Q: The target here is an ArsR family transcriptional regulator from Gammaproteobacteria, possibly a single domain of it. Its sequence is: MSMKILSAKDKEILEVLQNDADITNAELAKQIGLSQSAALGRVKNLKNDGLIHGIYAKLDANQLGYSLHVFVYIKLSNQAKETLSYLEGAVKMNSRVQDCFRMTGDYDYALRLLLQETVDLEYFLTHELSRIPHIASIRTEVAMKCIKQDTSLAL
The binder is a 94-residue minibinder, and it starts as: MEEEARKYKERFEEIMEEEKPDKELLRELIREMKEVLPSESALVQQLFVMLDKLYEAVALDLGLTRYRLKKMGRYISEVFDEVEEEFKRLEEAQ

A model of the two together, with the target as the first chain:
Amino acid sequence: MSMKILSAKDKEILEVLQNDADITNAELAKQIGLSQSAALGRVKNLKNDGLIHGIYAKLDANQLGYSLHVFVYIKLSNQAKETLSYLEGAVKMNSRVQDCFRMTGDYDYALRLLLQETVDLEYFLTHELSRIPHIASIRTEVAMKCIKQDTSLAL
Amino acid sequence: MEEEARKYKERFEEIMEEEKPDKELLRELIREMKEVLPSESALVQQLFVMLDKLYEAVALDLGLTRYRLKKMGRYISEVFDEVEEEFKRLEEAQ
């Protein structure tokens, strides 16, 4: 993996865009003290280098009825490559799963689900997770309240 | 094998560019990939699982939006990239 040195100006661009990607190129250029053509070129390079994966609207999950935050911890009975690959592939294709991490502790995976109703959780556990072979145990915890959820990077 | 995986990724991405991906083209691609790519690779196995689930969604016409299909395709493309990188490393070690 080759990492380019990130200039101070590129860091400024990323800082602005991660907080307000709806900004016009003219306004971005003004805020960071570059010409419009220079700003455009730098943003293009950041996208081409893969530092900006995409631009998406940040939605208010609670107002849209997605208020059920669930953490599911999975322990597998074996660590065979086939078992891991099946679970990871299945999780990547499941829209109910917002995050999945391979863990170092007592559990092998931690999943974060964001759901509308408890019936969605029941469906996930009984119809989707149940199809994954070699699950030894599952621990499910429902978050009582979301205190902070921040996707920004400290640049 | 890196070149083969790259060609399969390109075919996959062409299939997914259509508003309604052609399920027969996707089926044929998956069949060829399972015949050619080494199944002992954990990344290849993960790719096959993801492709099978995508095919099921397309073939059963599960009512997925264009954007949802694009998102599923993006995850698959990312695993294609990992497969290509794995094969590159293995071939360079020879």
Where on the target does it sit?

A: Mostly on a helical stretch of the target running from K81 to M93, with the target's S95 and R131 close by. The surface is mixed: K81 and K92 are positive, E82 and E88 negative, S85 polar, G89 and A90 small, and Y86 and M93 offer larger, less polar surfaces. The starting binder meets it mainly with helix 3. A42 touches K81, Q45 and Q46 reach polar groups around S85, E88 and K92, V49 lies on Y86 and G89, and M50 and K53 continue towards M93. From helix 4, M72 and I76 also contact M93.

Q: How are the mutations judged?

A: Every structure is modelled, and every verdict on binding comes from a computed score of the interface; nothing here has been measured at the bench. Each variant is compared with the incumbent, the best design so far, and replaces it only if it is predicted to be better.

Q: Begin with R68 on the binder's helix 4, which has no steady target contact. Does R68Q leave the binding affinity intact?

A: No, predicted affinity drops sharply, and the starting design remains the incumbent. The model no longer settles on a trustworthy complex, so there are no new contacts to read. Glutamine is polar but uncharged, so the loss of positive charge may matter, though the old contacts don't show how.

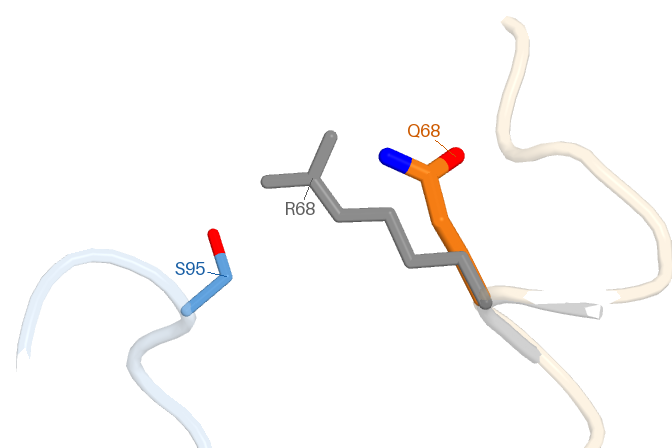
R68Q laid onto the earlier design's pose, with the old side chain in gray, the new one in orange and the target's S95 in blue. Only one of the repeated predictions is pictured each time, with dashes for its possible hydrogen bonds; the text counts only contacts that most of the models share.

Q: L54, on helix 3, only grazes the target's M93. Is the L54N variant worse at binding the target than the incumbent?

A: Yes, it is predicted to be much worse, and the incumbent stays. Again no reliable complex emerges. L54 is greasy and asparagine is polar, so a likely reason is that this position needs a hydrophobic side chain, even though its direct contact with M93 is slight.

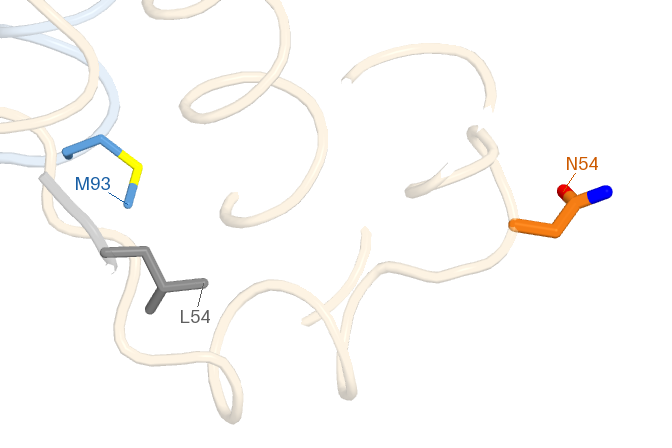
L54N laid onto the earlier design's pose, with the target's M93.

Q: A42 lies against the target's K81 near the start of the helix 3 contact surface. Does A42G make the association less stable?

A: No, predicted stability is about the same, so the incumbent is kept. The alanine's contact with K81 goes, but the backbone of G42 now hydrogen-bonds to the target's S85, and the backbone of the binder's E40 does the same with K81. These new bonds may offset the lost side chain.

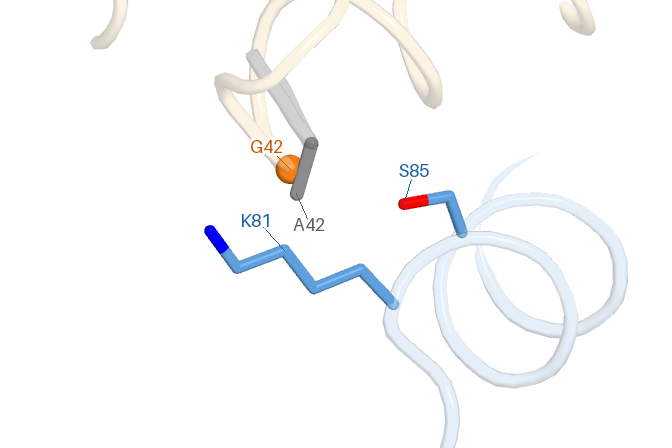
A42G beside the target's K81 and S85.

Q: I76 on helix 4 rests on M93. Does I76M leave the binding affinity intact?

A: No, affinity is expected to fall steeply, and the incumbent is unchanged. The modelled complex loses its confidence. Both side chains are hydrophobic, so polarity can't be the explanation. Isoleucine is branched and methionine is not, so shape may matter, but the contacts don't settle it.

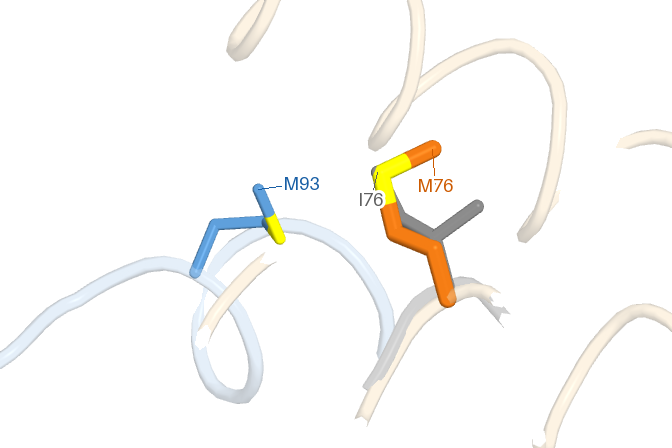
I76M laid onto the earlier design's pose, with the target's M93.

Q: M50, in the middle of helix 3, covers the target's G89, K92 and M93. Is the M50Q variant worse at binding than the incumbent?

A: Yes, much worse by prediction, and the incumbent holds its place. No dependable pose is found for Q50. The two side chains are similar in length, but glutamine is polar, which probably suits the neighbourhood of M93 less well than methionine does.

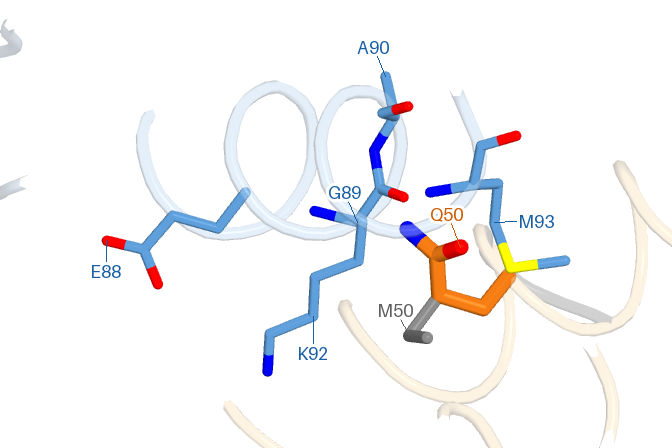
M50Q laid onto the earlier design's pose, with the target's E88, G89, A90, K92 and M93.

Q: L64 sits in the loop between helices 3 and 4, without a steady target contact. Does L64P make the association less stable?

A: No, the association is predicted to become more stable, and L64P is carried forward as the new incumbent. The contacts don't explain the gain. P64 touches nothing on the target either, and the model even loses two interactions elsewhere: Q46's hydrogen bond to E88 and V49's contact with G89. Proline is more rigid than leucine, so the benefit may lie within the binder's own loop.

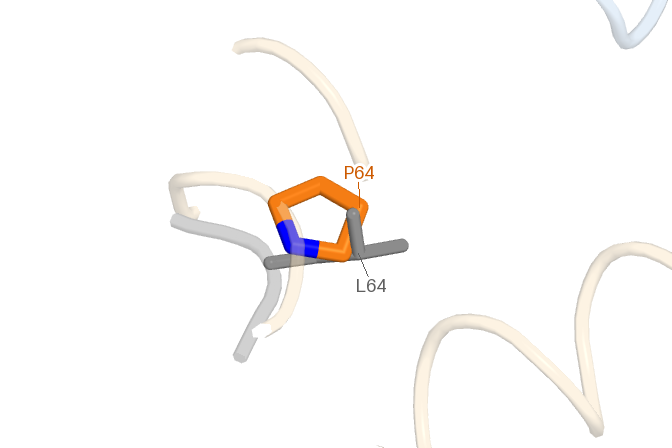
L64P in the binder's loop, with no target residue close enough to be drawn.

Q: Back to R68, now in the design carrying P64. Does R68S leave the binding affinity intact?

A: No, predicted affinity drops heavily, and the L64P design remains the incumbent. As with R68Q, the complex can't be modelled with confidence. Serine is small and neutral, so this result also fits a need for positive charge at 68, but it changes size as well.

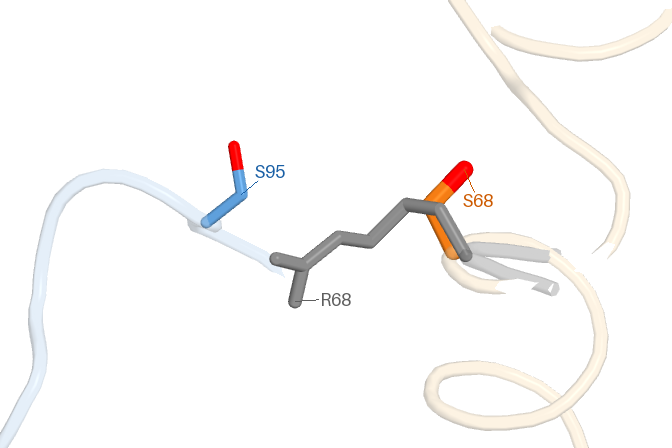
R68S laid onto the earlier design's pose, with the target's S95.

Q: The binder has its own E82, on helix 4, just grazing the target's K92. Is the E82R variant worse than the incumbent?

A: No, the two are predicted to be equivalent, so the incumbent stays. R82 puts a positive charge near the positive K92, which should be unfavorable. Meanwhile L54 makes fuller contact with M93, and Q46 loses its contact with E88. The small changes may cancel out.

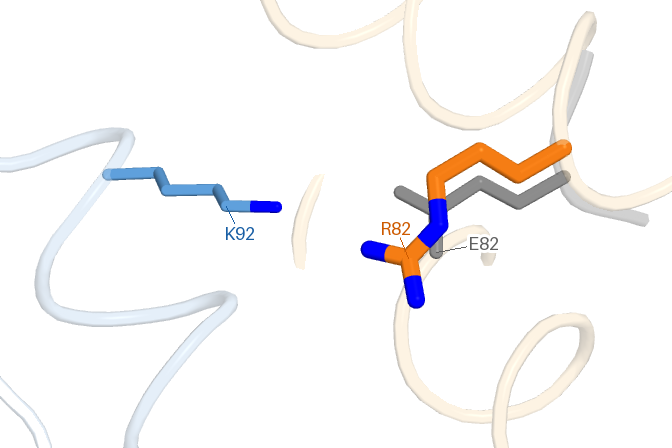
E82R on the binder, beside the target's K92.

Q: Q46, on helix 3, touches the target's S85, E88 and G89 and hydrogen-bonds to K92. Does Q46H make the association less stable?

A: Yes, it is predicted to become far less stable, and the incumbent is retained. H46 yields no reliable pose. Histidine can also form hydrogen bonds, but its ring is a different shape from glutamine's flexible chain, and it may not be able to serve the same set of neighbours.

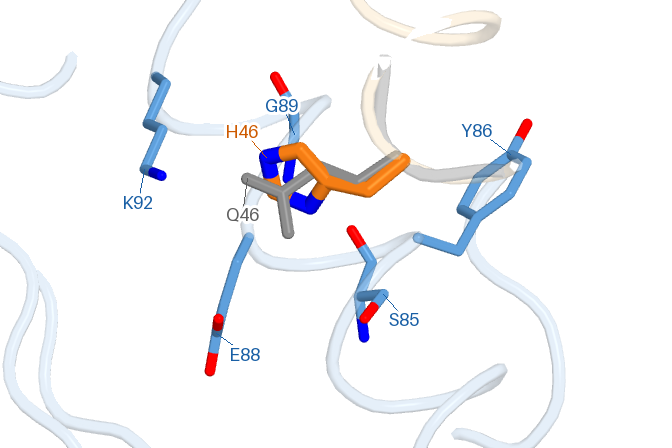
Q46H laid onto the earlier design's pose, with the target's S85, Y86, E88, G89 and K92.

Q: What about a third replacement for R68: does R68K leave the binding affinity intact?

A: Yes, predicted affinity is essentially intact, though with no gain the incumbent stays. K68, like R68, has no steady target contact. Lysine keeps the positive charge that glutamine and serine lack, so the three variants together suggest that charge is what matters here.

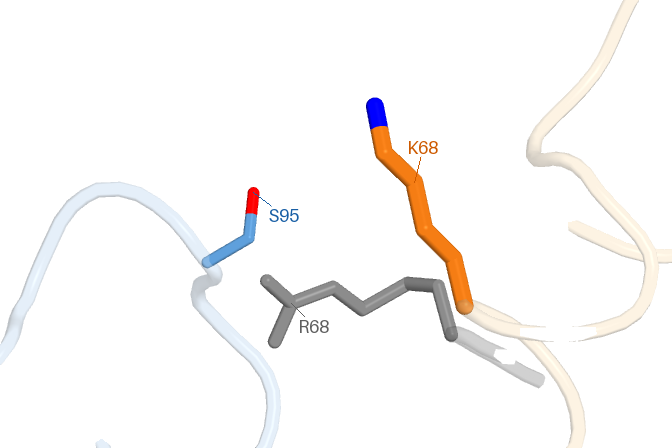
R68K on helix 4, with the target's S95.

Q: V49 lies against the target's Y86. Is the V49I variant worse at binding than the incumbent?

A: No, it is predicted to be equivalent, and the incumbent is kept. I49 still rests on Y86, and R68 picks up a hydrogen bond to S95 that adds no clear benefit. Isoleucine is only slightly larger than valine and just as hydrophobic, which probably explains why it is tolerated.

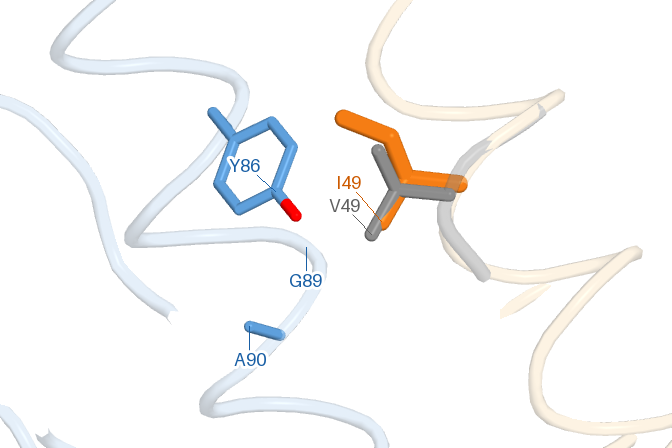
V49I beside the target's Y86, G89 and A90.

Q: L54 again, this time with an aromatic ring. Does L54Y make the association less stable?

A: No, computed stability is about the same, so the incumbent doesn't change. Y54 makes fuller contact with M93 than leucine did, yet the prediction doesn't improve. Tyrosine's largely hydrophobic ring seems able to stand in for leucine where asparagine could not.

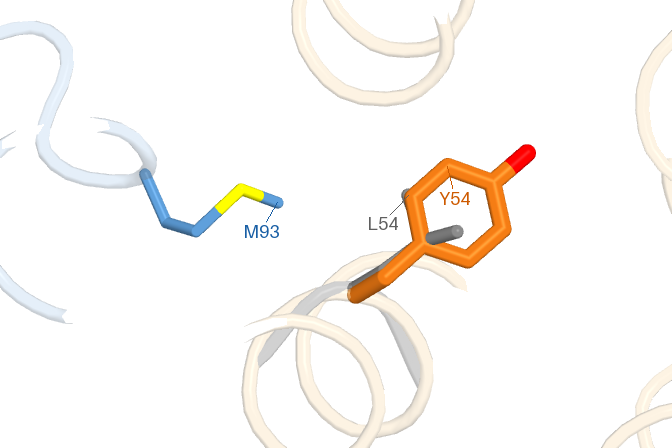
L54Y beside the target's M93.

Q: And a different ring at the same place: does L54H leave the binding affinity intact?

A: No, a large drop in affinity is predicted, and the incumbent remains. The complex is no longer modelled with confidence. Histidine is aromatic too, but more polar than tyrosine. Alongside L54N, this suggests that hydrophobic character counts at 54, and that a ring alone isn't enough.

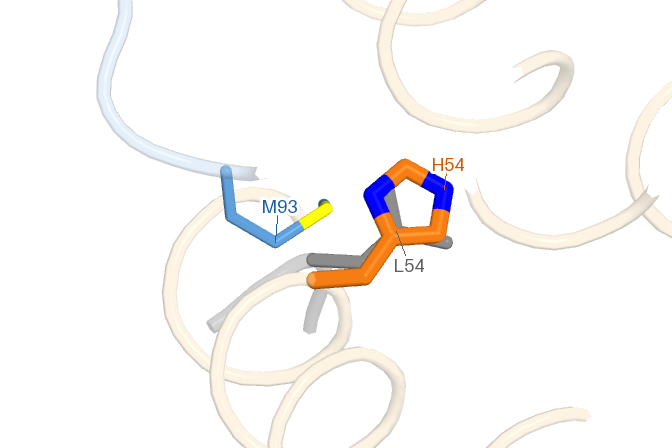
L54H beside the target's M93.

Q: K53, on helix 3, touches the target's A90 and M93, with its positive charge close to that of R131. Is the K53Y variant worse than the incumbent?

A: No, it is predicted to be better, and K53Y joins L64P in the new incumbent. Y53 keeps the contacts with A90 and M93 and adds one with R131. Around it, E56 forms a salt bridge with R131, Q46 hydrogen-bonds to the backbone of S85, and Y75 reaches K92. A likely reason is that an uncharged aromatic ring replaces a charge that repelled R131.

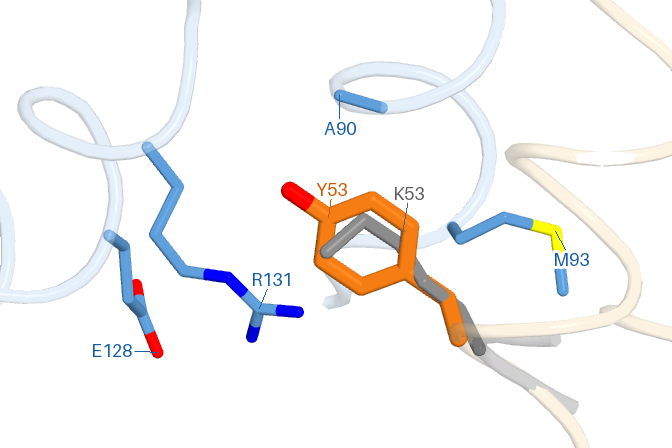
K53Y beside the target's A90, M93, E128 and R131.

Q: With Y53 in place, V49 gets a larger replacement. Does V49F make the association less stable?

A: Yes, it is predicted to become much less stable, so the incumbent stands. F49 itself touches more of the target: Y86, G89 and A90. But Q45 loses E82, and Y53 loses both A90 and R131. The ring is probably too bulky here, pushing its neighbours out of place.

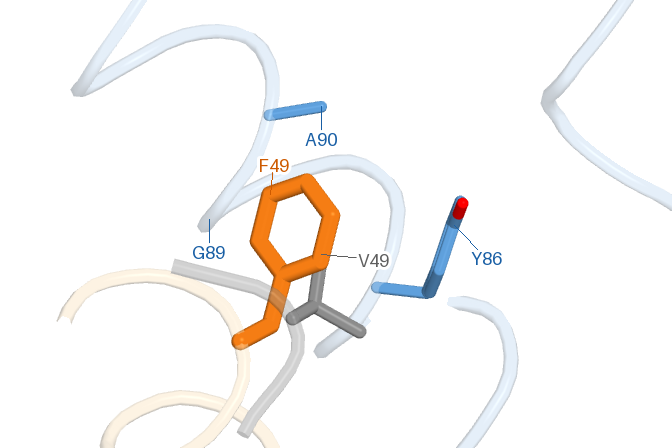
V49F beside the target's Y86, G89 and A90.

Q: K20 sits in a loop, with no steady target contact. Does K20E leave the binding affinity intact?

A: Yes, affinity is predicted to be intact, and the incumbent stays. The charge is reversed, but neither side chain has a steady contact with the target, which fits the lack of effect.

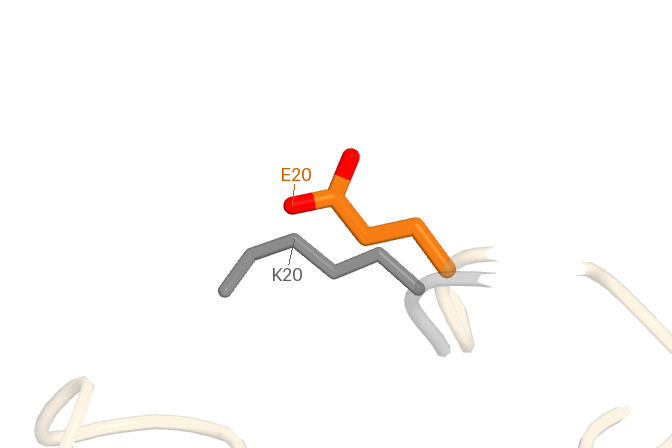
K20E in the binder's loop, with no target residue close enough to be drawn.

Q: E56 now forms that salt bridge with the target's R131. Is the E56Q variant worse than the incumbent?

A: Yes, it is predicted to be worse, though not as drastically as V49F, and the incumbent is kept. Q56 hardly reaches R131, and Y75 loses its contact with K92. Glutamine is close to glutamate in size but has no charge, so the lost salt bridge is the likely cause.

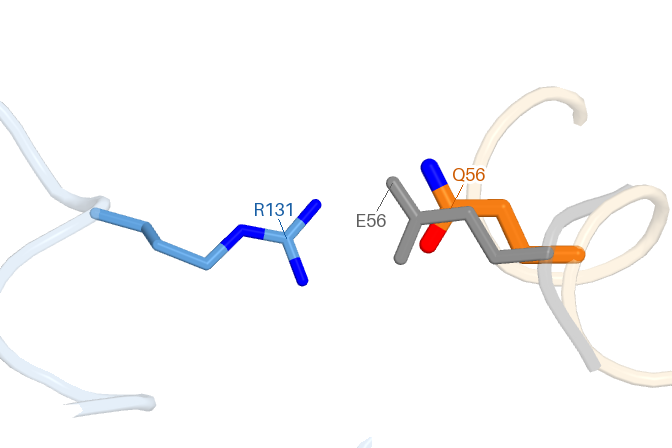
E56Q beside the target's R131.

Q: S77, on helix 4, has no steady target contact. Does S77D make the association less stable?

A: No, predicted stability is about the same, so the incumbent is unchanged. D77 makes no steady contact either, so the added negative charge seems to matter little here.

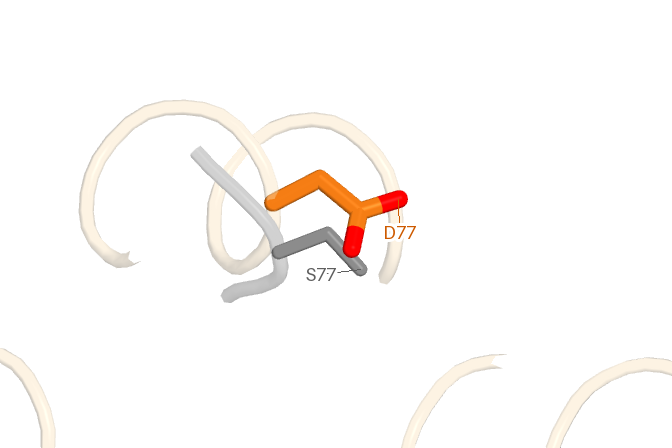
S77D on helix 4, with no target residue close enough to be drawn.

Q: Which design comes out on top?

A: The one carrying L64P and K53Y, which is predicted to be far better than the starting design. Its sequence is: MEEEARKYKERFEEIMEEEKPDKELLRELIREMKEVLPSESALVQQLFVMLDYLYEAVALDLGPTRYRLKKMGRYISEVFDEVEEEFKRLEEAQ

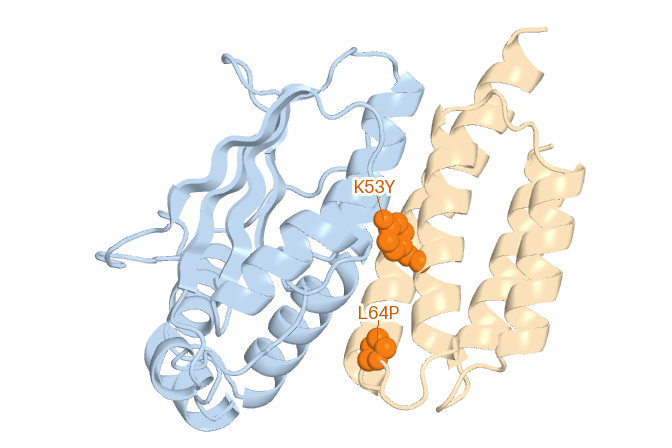
The whole final complex, with the target in pale blue, the binder in pale orange, and the side chains that differ from the start as orange spheres.

Q: So what does this target want from a binder?

A: The predictions favor a helix 3 whose side chains each match a different patch. Next to K81, position 42 does well with something small, alanine or glycine. Position 46 favors glutamine, which can bond around S85 and K92; histidine is a poor substitute. Against Y86, position 49 suits valine or isoleucine, but not the bulk of phenylalanine.

Around M93, the predictions favor hydrophobic side chains: methionine at 50, leucine or tyrosine at 54, and isoleucine at 76. Polar replacements at 50 and 54 fare badly, and even methionine fails at 76. M72 also touches M93 but is never varied, so its importance is untested.

Near R131, an aromatic tyrosine at 53 is favored over a lysine, and a glutamate at 56 over a neutral glutamine. The thing to avoid there is a positive charge facing R131.

Contacts don't tell the whole story. Position 68 appears to need arginine or lysine despite having no steady partner, and proline at 64 helps for reasons the interface doesn't reveal. Changes at 20, 77 and the binder's own 82 make little predicted difference, so these look like freer positions.